Biochemist: The target is the cell division suppressor protein YneA from Bacillus velezensis: MAKESIIFVGLFTAILSAAILLVSCAGNDQSLSQYVKIKVQDGDTLWSLADHVAEKKHINKEDFIEWVTENNHLQTADIKPGDELILPVKKKHPAVYQLAIVN

The starting binder is a nanobody, numbered sequentially rather than by an antibody scheme: EVQLVESGGGLVQPGGSLTLSCAASGSSISKYSVAWYRQAPGKKRELVAGITRRGIPNYMDSVKGRFTISRDNAKNSVYLQMNSLRAEDTAVYYCAASRYGSRSRRYWGQGTLVTVSS

Backbone model:
């Protein structure tokens, strides 16, 4: 009786730990699908994108740059033409409409 | 909320170096994206350099290769190493801390004056 209970507790704990790990890995992808993706044009920098987007969305420029860096898994702040970036702007927002059309 | 105090400004000759410090209190700086802004007389305040919570730096073009931003969360501080200083770098430098995803405001220090003059 007690030995079987210990085995079930151990197995449940292991399964729960694995499930938490899997949910942690998967959750970010679903959150990101609601955000606009753009293609970097010649002359675009994280600074220039922040100037265009952050003021209209009332986002501090440093927060915009951090969000883009974190959620696009950038190792540096340098971006190149042709790169695709997810921005902290939700689809179907009026400001997104203007920005997304440009891209 | 976090309070920020800048230090390290002063008078320096062109080509010289200064290190600015931004000491945080009231909260851990590790929770914040941190940036250095500067404002020269008659000009708008401009973003100079930033550093993400993970420590990824970013710089405006005119300071790349000359300035280095860093953070030391154990000392609750952020630094701006400024090398090869030029007259156009003369400004009041401000440290700013911010956190994405809230309506929280950006927190500013009082600023430290950097003067680059012969």
């Amino acid at each position: 009786m007690a030995k079987e209970s210990i085995i079930f507790v151990g197995l449940f704990t292991a399964i729960l730990s694995a499930a938490i790990l899997l949910v942690s890995c998967a959750g970010n992808d679903q959150s990101l699908s609601q955000y606009v993706k753009i293609k970097v044009q010649d002359g675009d920098t994280l600074w220039s994108l922040a100037d265009h987007v952050a003021e209209k969305k009332h986002i501090n420029k440093e927060d915009f740059i951090e969000w883009v860096t974190e959620n696009n898994h950038l190792q540096t702040a340098d971006i190149k033409p042709g790169d695709e970036l997810i921005l902290p702007v939700k689809k179907k927002h009026p400001a997104v409409y203007q920005l997304a059309i440009v891209n | 909320e976090v309070q920020l105090v800048e230090s390290g400004g002063g008078l320096v000759q062109p080509g010289g170096s200064l290190t600015l410090s931004c000491a945080a209190s009231g909260s851990s700086i590790s929770k914040y994206s941190v940036a250095w802004y500067r404002q020269a007389p008659g000009k708008k305040r401009e973003l100079v350099a930033g550093i993400t919570r993970r420590g990824i730096p970013n710089y405006m073009d005119s300071v790349k290769g000359r300035f280095t931003i860093s953070r030391d969360n154990a000392k609750n501080s952020v630094y701006l190493q400024m090398n090869s200083l030029r007259a156009e770098d003369t400004a009041v430098y401000y440290c700013a801390a911010s956190r994405y995803g809230s309506r929280s405001r950006r927190y500013w220090g009082q600023g430290t004056l950097v003067t680059v003059s012969s």

How does it sit?

Structural biologist: All structures and binding effects here come from computation, not measurement. The nanobody covers an acidic, largely helical patch. Its Y37 and R106 engage target E62, while its S33 and R53 bond to target E66. CDR2 reaches target I65, T69 and E70, and CDR3 lies over target N60, D63 and W67.

Biochemist: The first trial is N58I/Y100I. Binder N58 touches target I65, and Y100 rests on target I59, D63, W67 and P88. Would the pair raise or lower binding?

Structural biologist: Raise it, the predictions say, so this becomes the working design. I58 meets target L46, W47, I65 and A77, and I100 meets target D63, E66 and W67. Isoleucine plausibly suits the nonpolar patch around I65 better than asparagine, though either swap could be responsible.

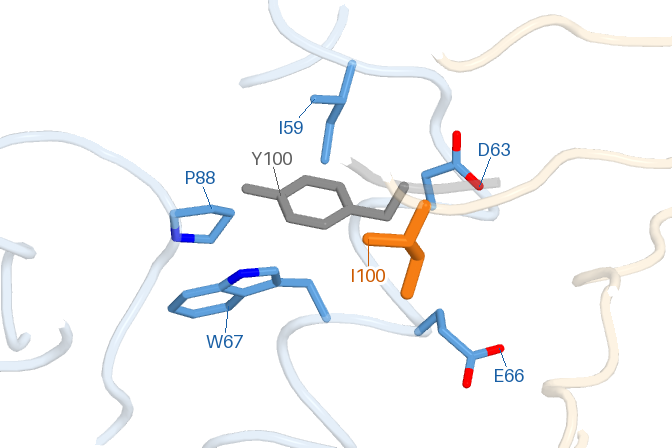
Y100I beside target I59, D63, E66, W67 and P88, with the old side chain gray, the new one orange and target residues blue. Here and below, any dashes link polar atoms that lie close in one sampled model; some don't hold up in repeat predictions, and the text doesn't count them.

Biochemist: Binder R54 forms a salt bridge with target E70 and hydrogen-bonds to the backbone of T69 and L74. Binder S104 bonds to target D63. Would R54H/S104A mature affinity?

Structural biologist: No, predicted affinity erodes sharply, and no reliable pose emerges. Histidine is shorter than arginine and mostly neutral, so it may miss those partners, but S104A could contribute.

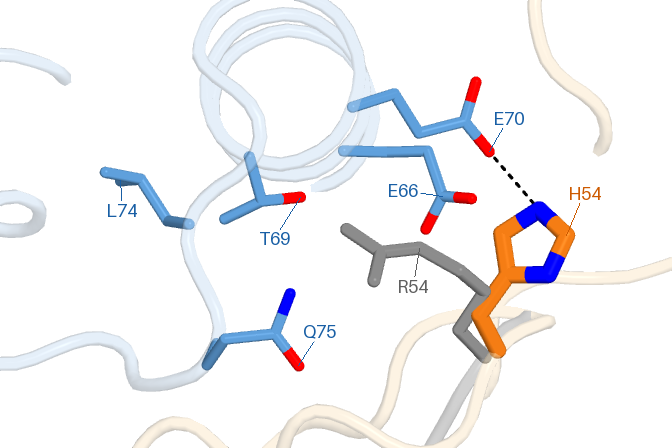
R54H with target E66, T69, E70, L74 and Q75.

Biochemist: Say R54T/S98K goes in, replacing that arginine and a serine that bonds to target N60 and D63 and touches E62. Gain, loss or no real change?

Structural biologist: A large predicted loss, with no trustworthy placement. Lysine might seem suited to an acidic surface, but it could crowd the serine's site, while threonine lacks arginine's reach and charge.

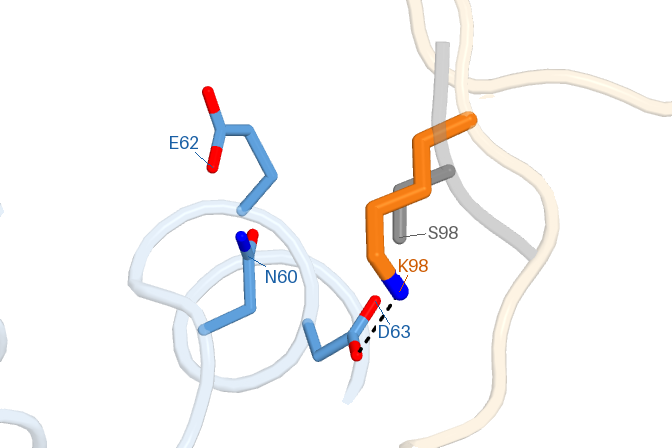
S98K with target N60, E62 and D63.

Biochemist: R54V/I56N changes the same arginine plus binder I56, which lies against target T69, Q75, T76 and A77. Does it bind more tightly than the working design?

Structural biologist: No, far less tightly by prediction, and the pose is uncertain. Valine cannot form the salt bridge, and asparagine probably replaces isoleucine's nonpolar surface poorly.

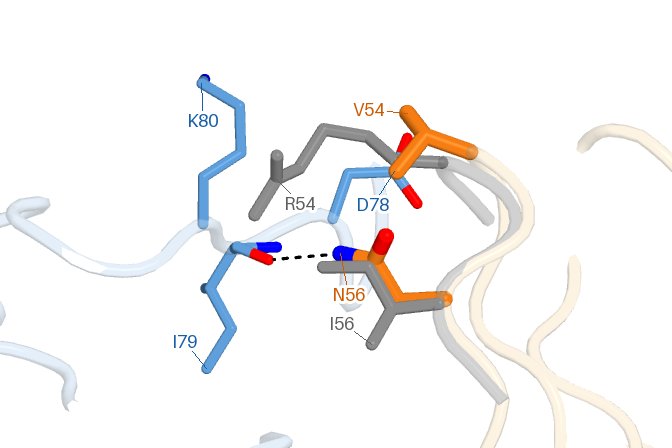
I56N and R54V with target D78, I79 and K80, the old binder laid onto the new pose.

Biochemist: Binder S33 touches target E62 and bonds to E66, while I58 covers target L46, W47, I65 and A77. Is S33P/I58Q going to bind worse?

Structural biologist: Yes, it is predicted to be much worse. P33 touches target E66 without the hydrogen bond. Q58 keeps the same neighbors, but sets a polar amide against nonpolar surface. That mismatch may be costly, or proline may strain CDR1.

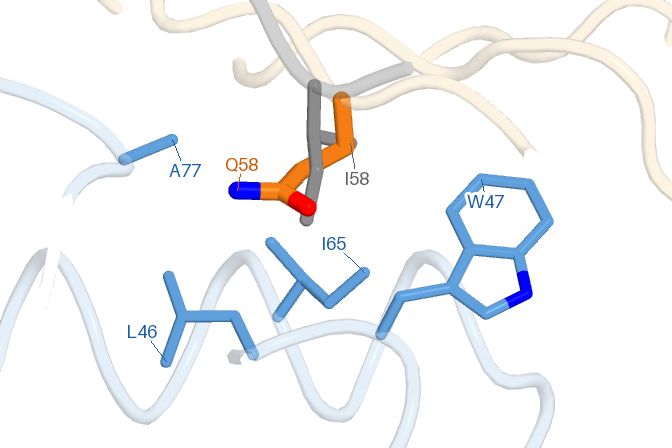
I58Q with target L46, W47, I65 and A77.

Biochemist: Binder Y59 only grazes target W47, while R106 bonds to target N60 and pairs with E62. Following Y59M/R106N, how does the binder compare?

Structural biologist: It is expected to bind far worse, and has no dependable pose. Removing the positive charge beside target E62 is my suspicion, although the tyrosine might support the nanobody's own structure.

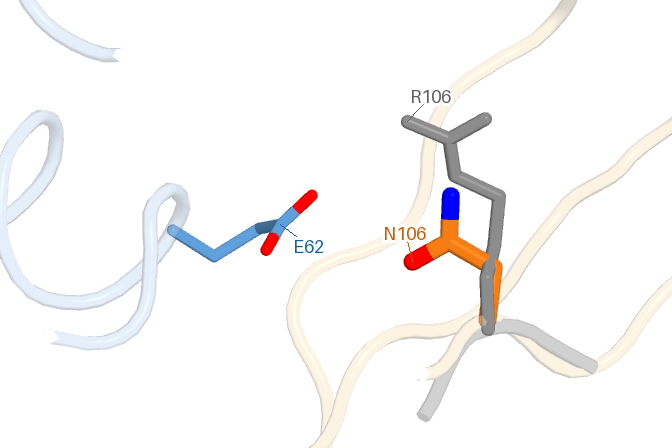
R106N with target E62, the old binder laid onto the new pose.

Biochemist: S33V/S104G replaces two serines, which bond to target E66 and D63 respectively. Would that raise or lower binding?

Structural biologist: Raise it, by prediction, and both swaps join the working design. V33 rests against target E62 and E66, and the backbone of G104 bonds to target N60. Valine may fit the glutamates' carbon stems, while glycine may let CDR3 settle differently. This trial cannot separate them.

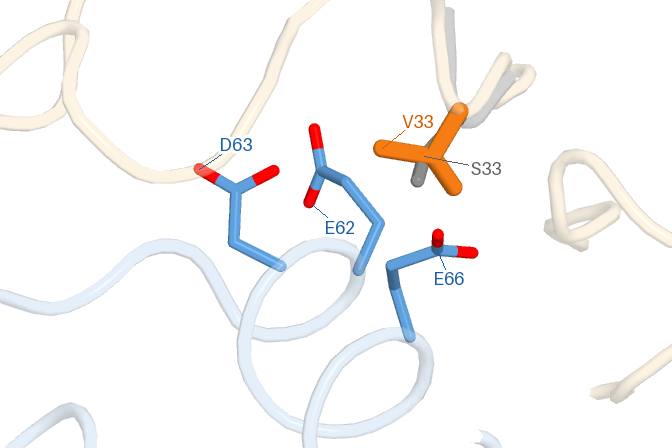
S33V with target E62, D63 and E66.

Biochemist: Binder R53 holds target E66 through a salt bridge and a backbone hydrogen bond, and R54 still reaches target T69, E70 and L74. Is R53H/R54T affinity-maturing?

Structural biologist: No, computed affinity falls steeply, with no convincing placement. Giving up two positive charges opposite two glutamates is a likely cause.

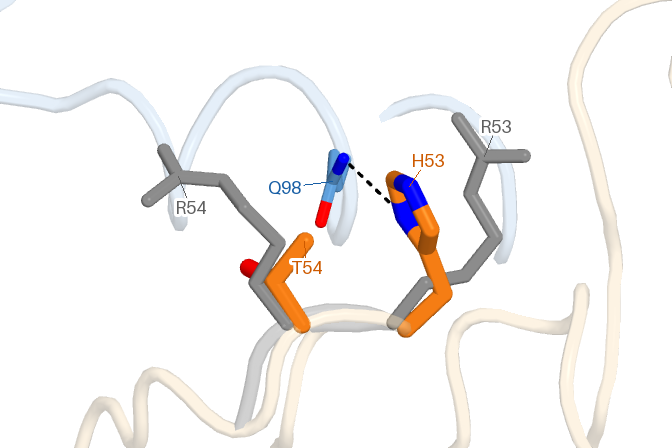
R54T and R53H with target Q98, the old binder laid onto the new pose.

Biochemist: Suppose V33I/I58Y goes in, enlarging the valine on target E62 and E66 and the isoleucine on the nonpolar patch. Gain, loss or no real change?

Structural biologist: No real change is predicted, so the working design stays. I33 adds target D63. Y58 keeps target W47 and I65 but trades L46 and A77 for E62, and binder I100 loses target D63 and W67. The gains and losses may cancel.

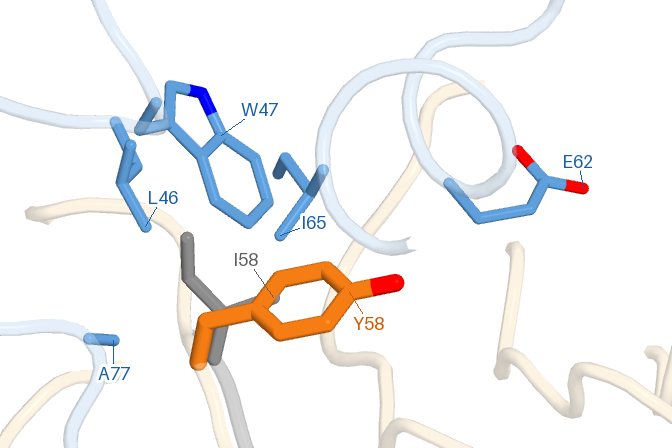
I58Y with target L46, W47, E62, I65 and A77.

Biochemist: R54K/I100F replaces the arginine paired with target E70 and the isoleucine on target D63 and W67. Does it bind more tightly?

Structural biologist: No, about as tightly in the model, and neither swap is kept. K54 just brushes target E70, L74 and Q75, while F100 lies on target E66 and W67. Keeping a positive charge at 54 may be enough here, or phenylalanine may offset a loss.

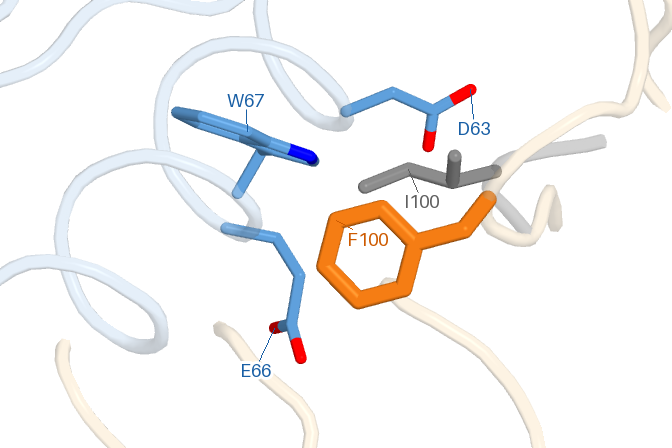
I100F with target D63, E66 and W67.

Biochemist: V33S alone puts serine back where valine touches target E62 and E66. Is it going to bind worse?

Structural biologist: Yes, predicted binding is worse, so valine stays. S33 still touches target E62 and regains its bond to E66, and CDR3 gains hydrogen bonds too, so the contacts don't explain the drop. Perhaps burying a hydroxyl costs more than its bond repays.

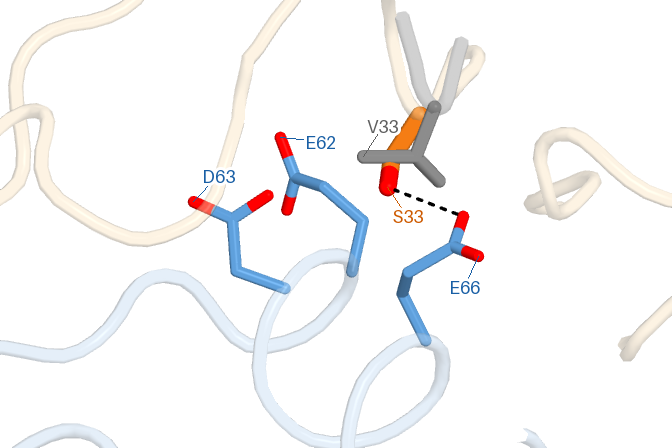
V33S with target E62, D63 and E66.

Biochemist: R53H/R54F replaces the arginines paired with target E66 and E70. How does it compare with the working design?

Structural biologist: It is modelled as binding far worse, and its position is unreliable. Rings offer bulk, but probably cannot stand in for those charge pairs.

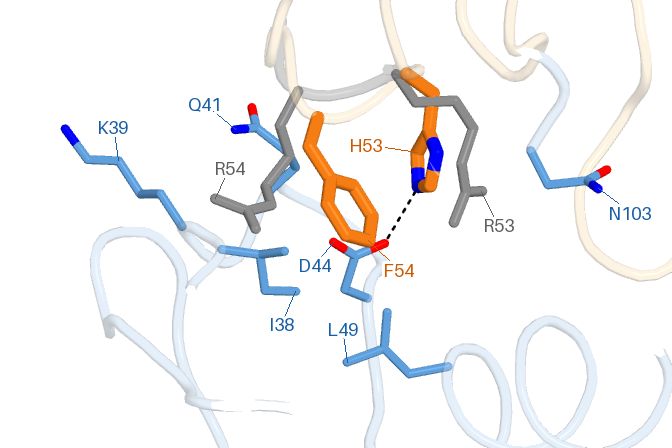
R54F and R53H with target I38, K39, Q41, D44, L49 and N103, the old binder laid onto the new pose.

Biochemist: V33A/I58F shrinks the side chain on target E62 and E66 and enlarges the one on target L46, W47, I65 and A77. Would binding rise or fall?

Structural biologist: Neither; it is expected to stay about level, and the working design stands. A33 touches only target E62, and F58 meets target W47, E62 and I65. Both swaps may be tolerated, or the ring may make up for the smaller alanine.

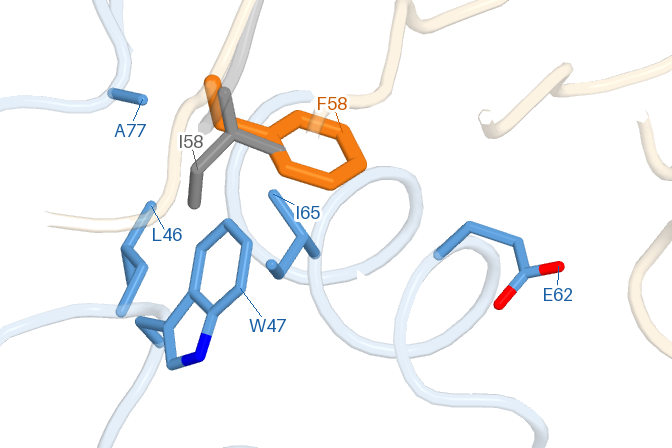
I58F with target L46, W47, E62, I65 and A77.

Biochemist: Would I58W alone, on that same nonpolar patch, mature affinity?

Structural biologist: Yes, predicted affinity improves slightly, and W58 enters the working design. It touches target W47, E62 and I65, giving up L46 and A77, while CDR3 gains hydrogen bonds to target N60 and D63. The broad ring may cover the site a little better, though tyrosine and phenylalanine reach the same residues in their paired trials without a gain.

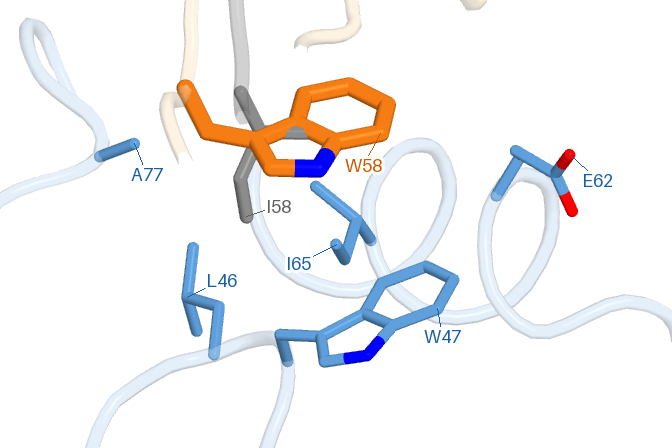
I58W with target L46, W47, E62, I65 and A77.

Biochemist: Binder V33 now touches just target E62, and S98 bonds to target N60 and D63. Say V33S/S98F goes in. Gain, loss or no real change?

Structural biologist: A large computed loss. S33 bonds to target E66, and F98 leans on target E62 without either of serine's bonds. Binder R53 also loses part of its hold on target E66. V33S is already unfavorable alone, and a bulky residue at 98 probably adds to the harm.

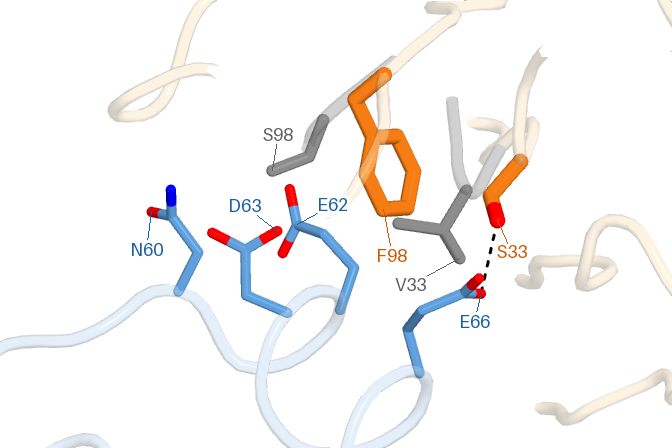
S98F and V33S with target N60, E62, D63 and E66.

Biochemist: Binder I100 lies on target D63 and W67, and R106 engages target N60 and E62. Does I100R/R106Q bind more tightly?

Structural biologist: No, less tightly by prediction. R100 touches target D63 but not W67, and Q106 hydrogen-bonds to target E62, without the salt bridge or the N60 contact. Either loss could matter, and a charge at 100 apparently does not compensate.

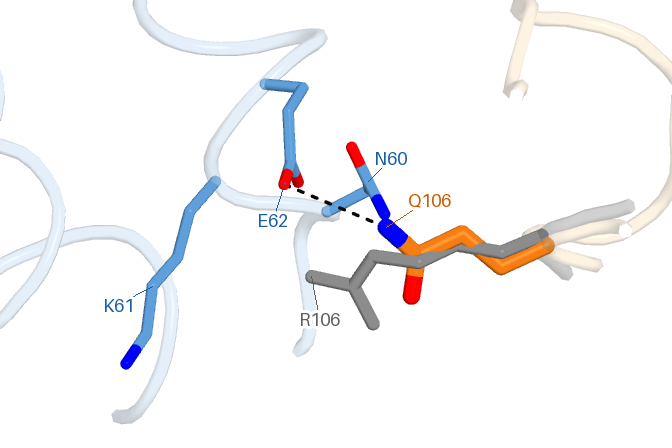
R106Q with target N60, K61 and E62.

Biochemist: R54K/W58Q changes the arginine on target T69, E70 and L74 and the tryptophan on target W47, E62 and I65. Is it going to bind worse?

Structural biologist: Yes, far worse in the predictions, with no credible pose. Lysine at 54 is tolerated alongside I100F, whereas both pairs containing Q58 fare badly. I suspect the lost nonpolar surface at 58, though no trial isolates it.

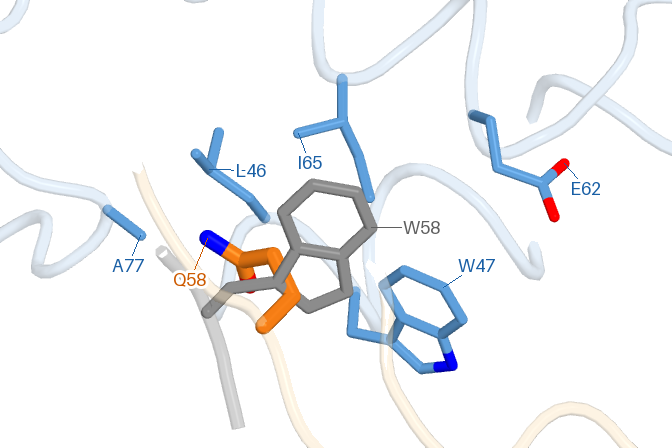
W58Q with target L46, W47, E62, I65 and A77.

Biochemist: Which design comes out best overall?

Structural biologist: The one carrying S33V/N58W/Y100I/S104G: EVQLVESGGGLVQPGGSLTLSCAASGSSISKYVVAWYRQAPGKKRELVAGITRRGIPWYMDSVKGRFTISRDNAKNSVYLQMNSLRAEDTAVYYCAASRIGSRGRRYWGQGTLVTVSS

It is predicted to bind far better than the start, with moderate confidence in the modelled interface.

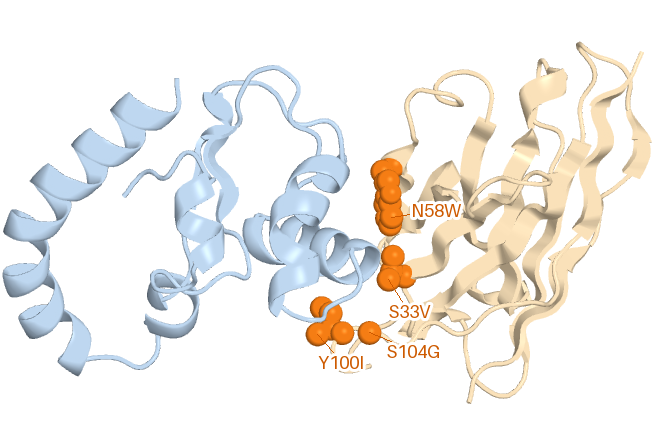
The whole final complex, with the target pale blue, the binder pale orange and the side chains that differ from the start as orange spheres.

Biochemist: So what does this target want from a binder?

Structural biologist: The predictions favor positive charges facing its glutamates: binder R53 at target E66, R54 at target E70, and R106 at target E62, which binder Y37 also bonds to. Around them, they favor nonpolar side chains: valine at 33 against target E62, isoleucine at 56 along target T69 and Q75 to A77, tryptophan or another large hydrophobic residue at 58 over target W47 and I65, and isoleucine or perhaps phenylalanine at 100 on target W67. Near target N60 and D63, they favor small residues such as binder S98 and G104.

They disfavor neutral replacements for those arginines, serine or proline at 33, polar amides at 56 or 58, and bulk at 98. Only valine over serine at 33 and tryptophan's slight edge over isoleucine at 58 rest on single swaps; the rest is inferred from paired swaps and modelled contacts.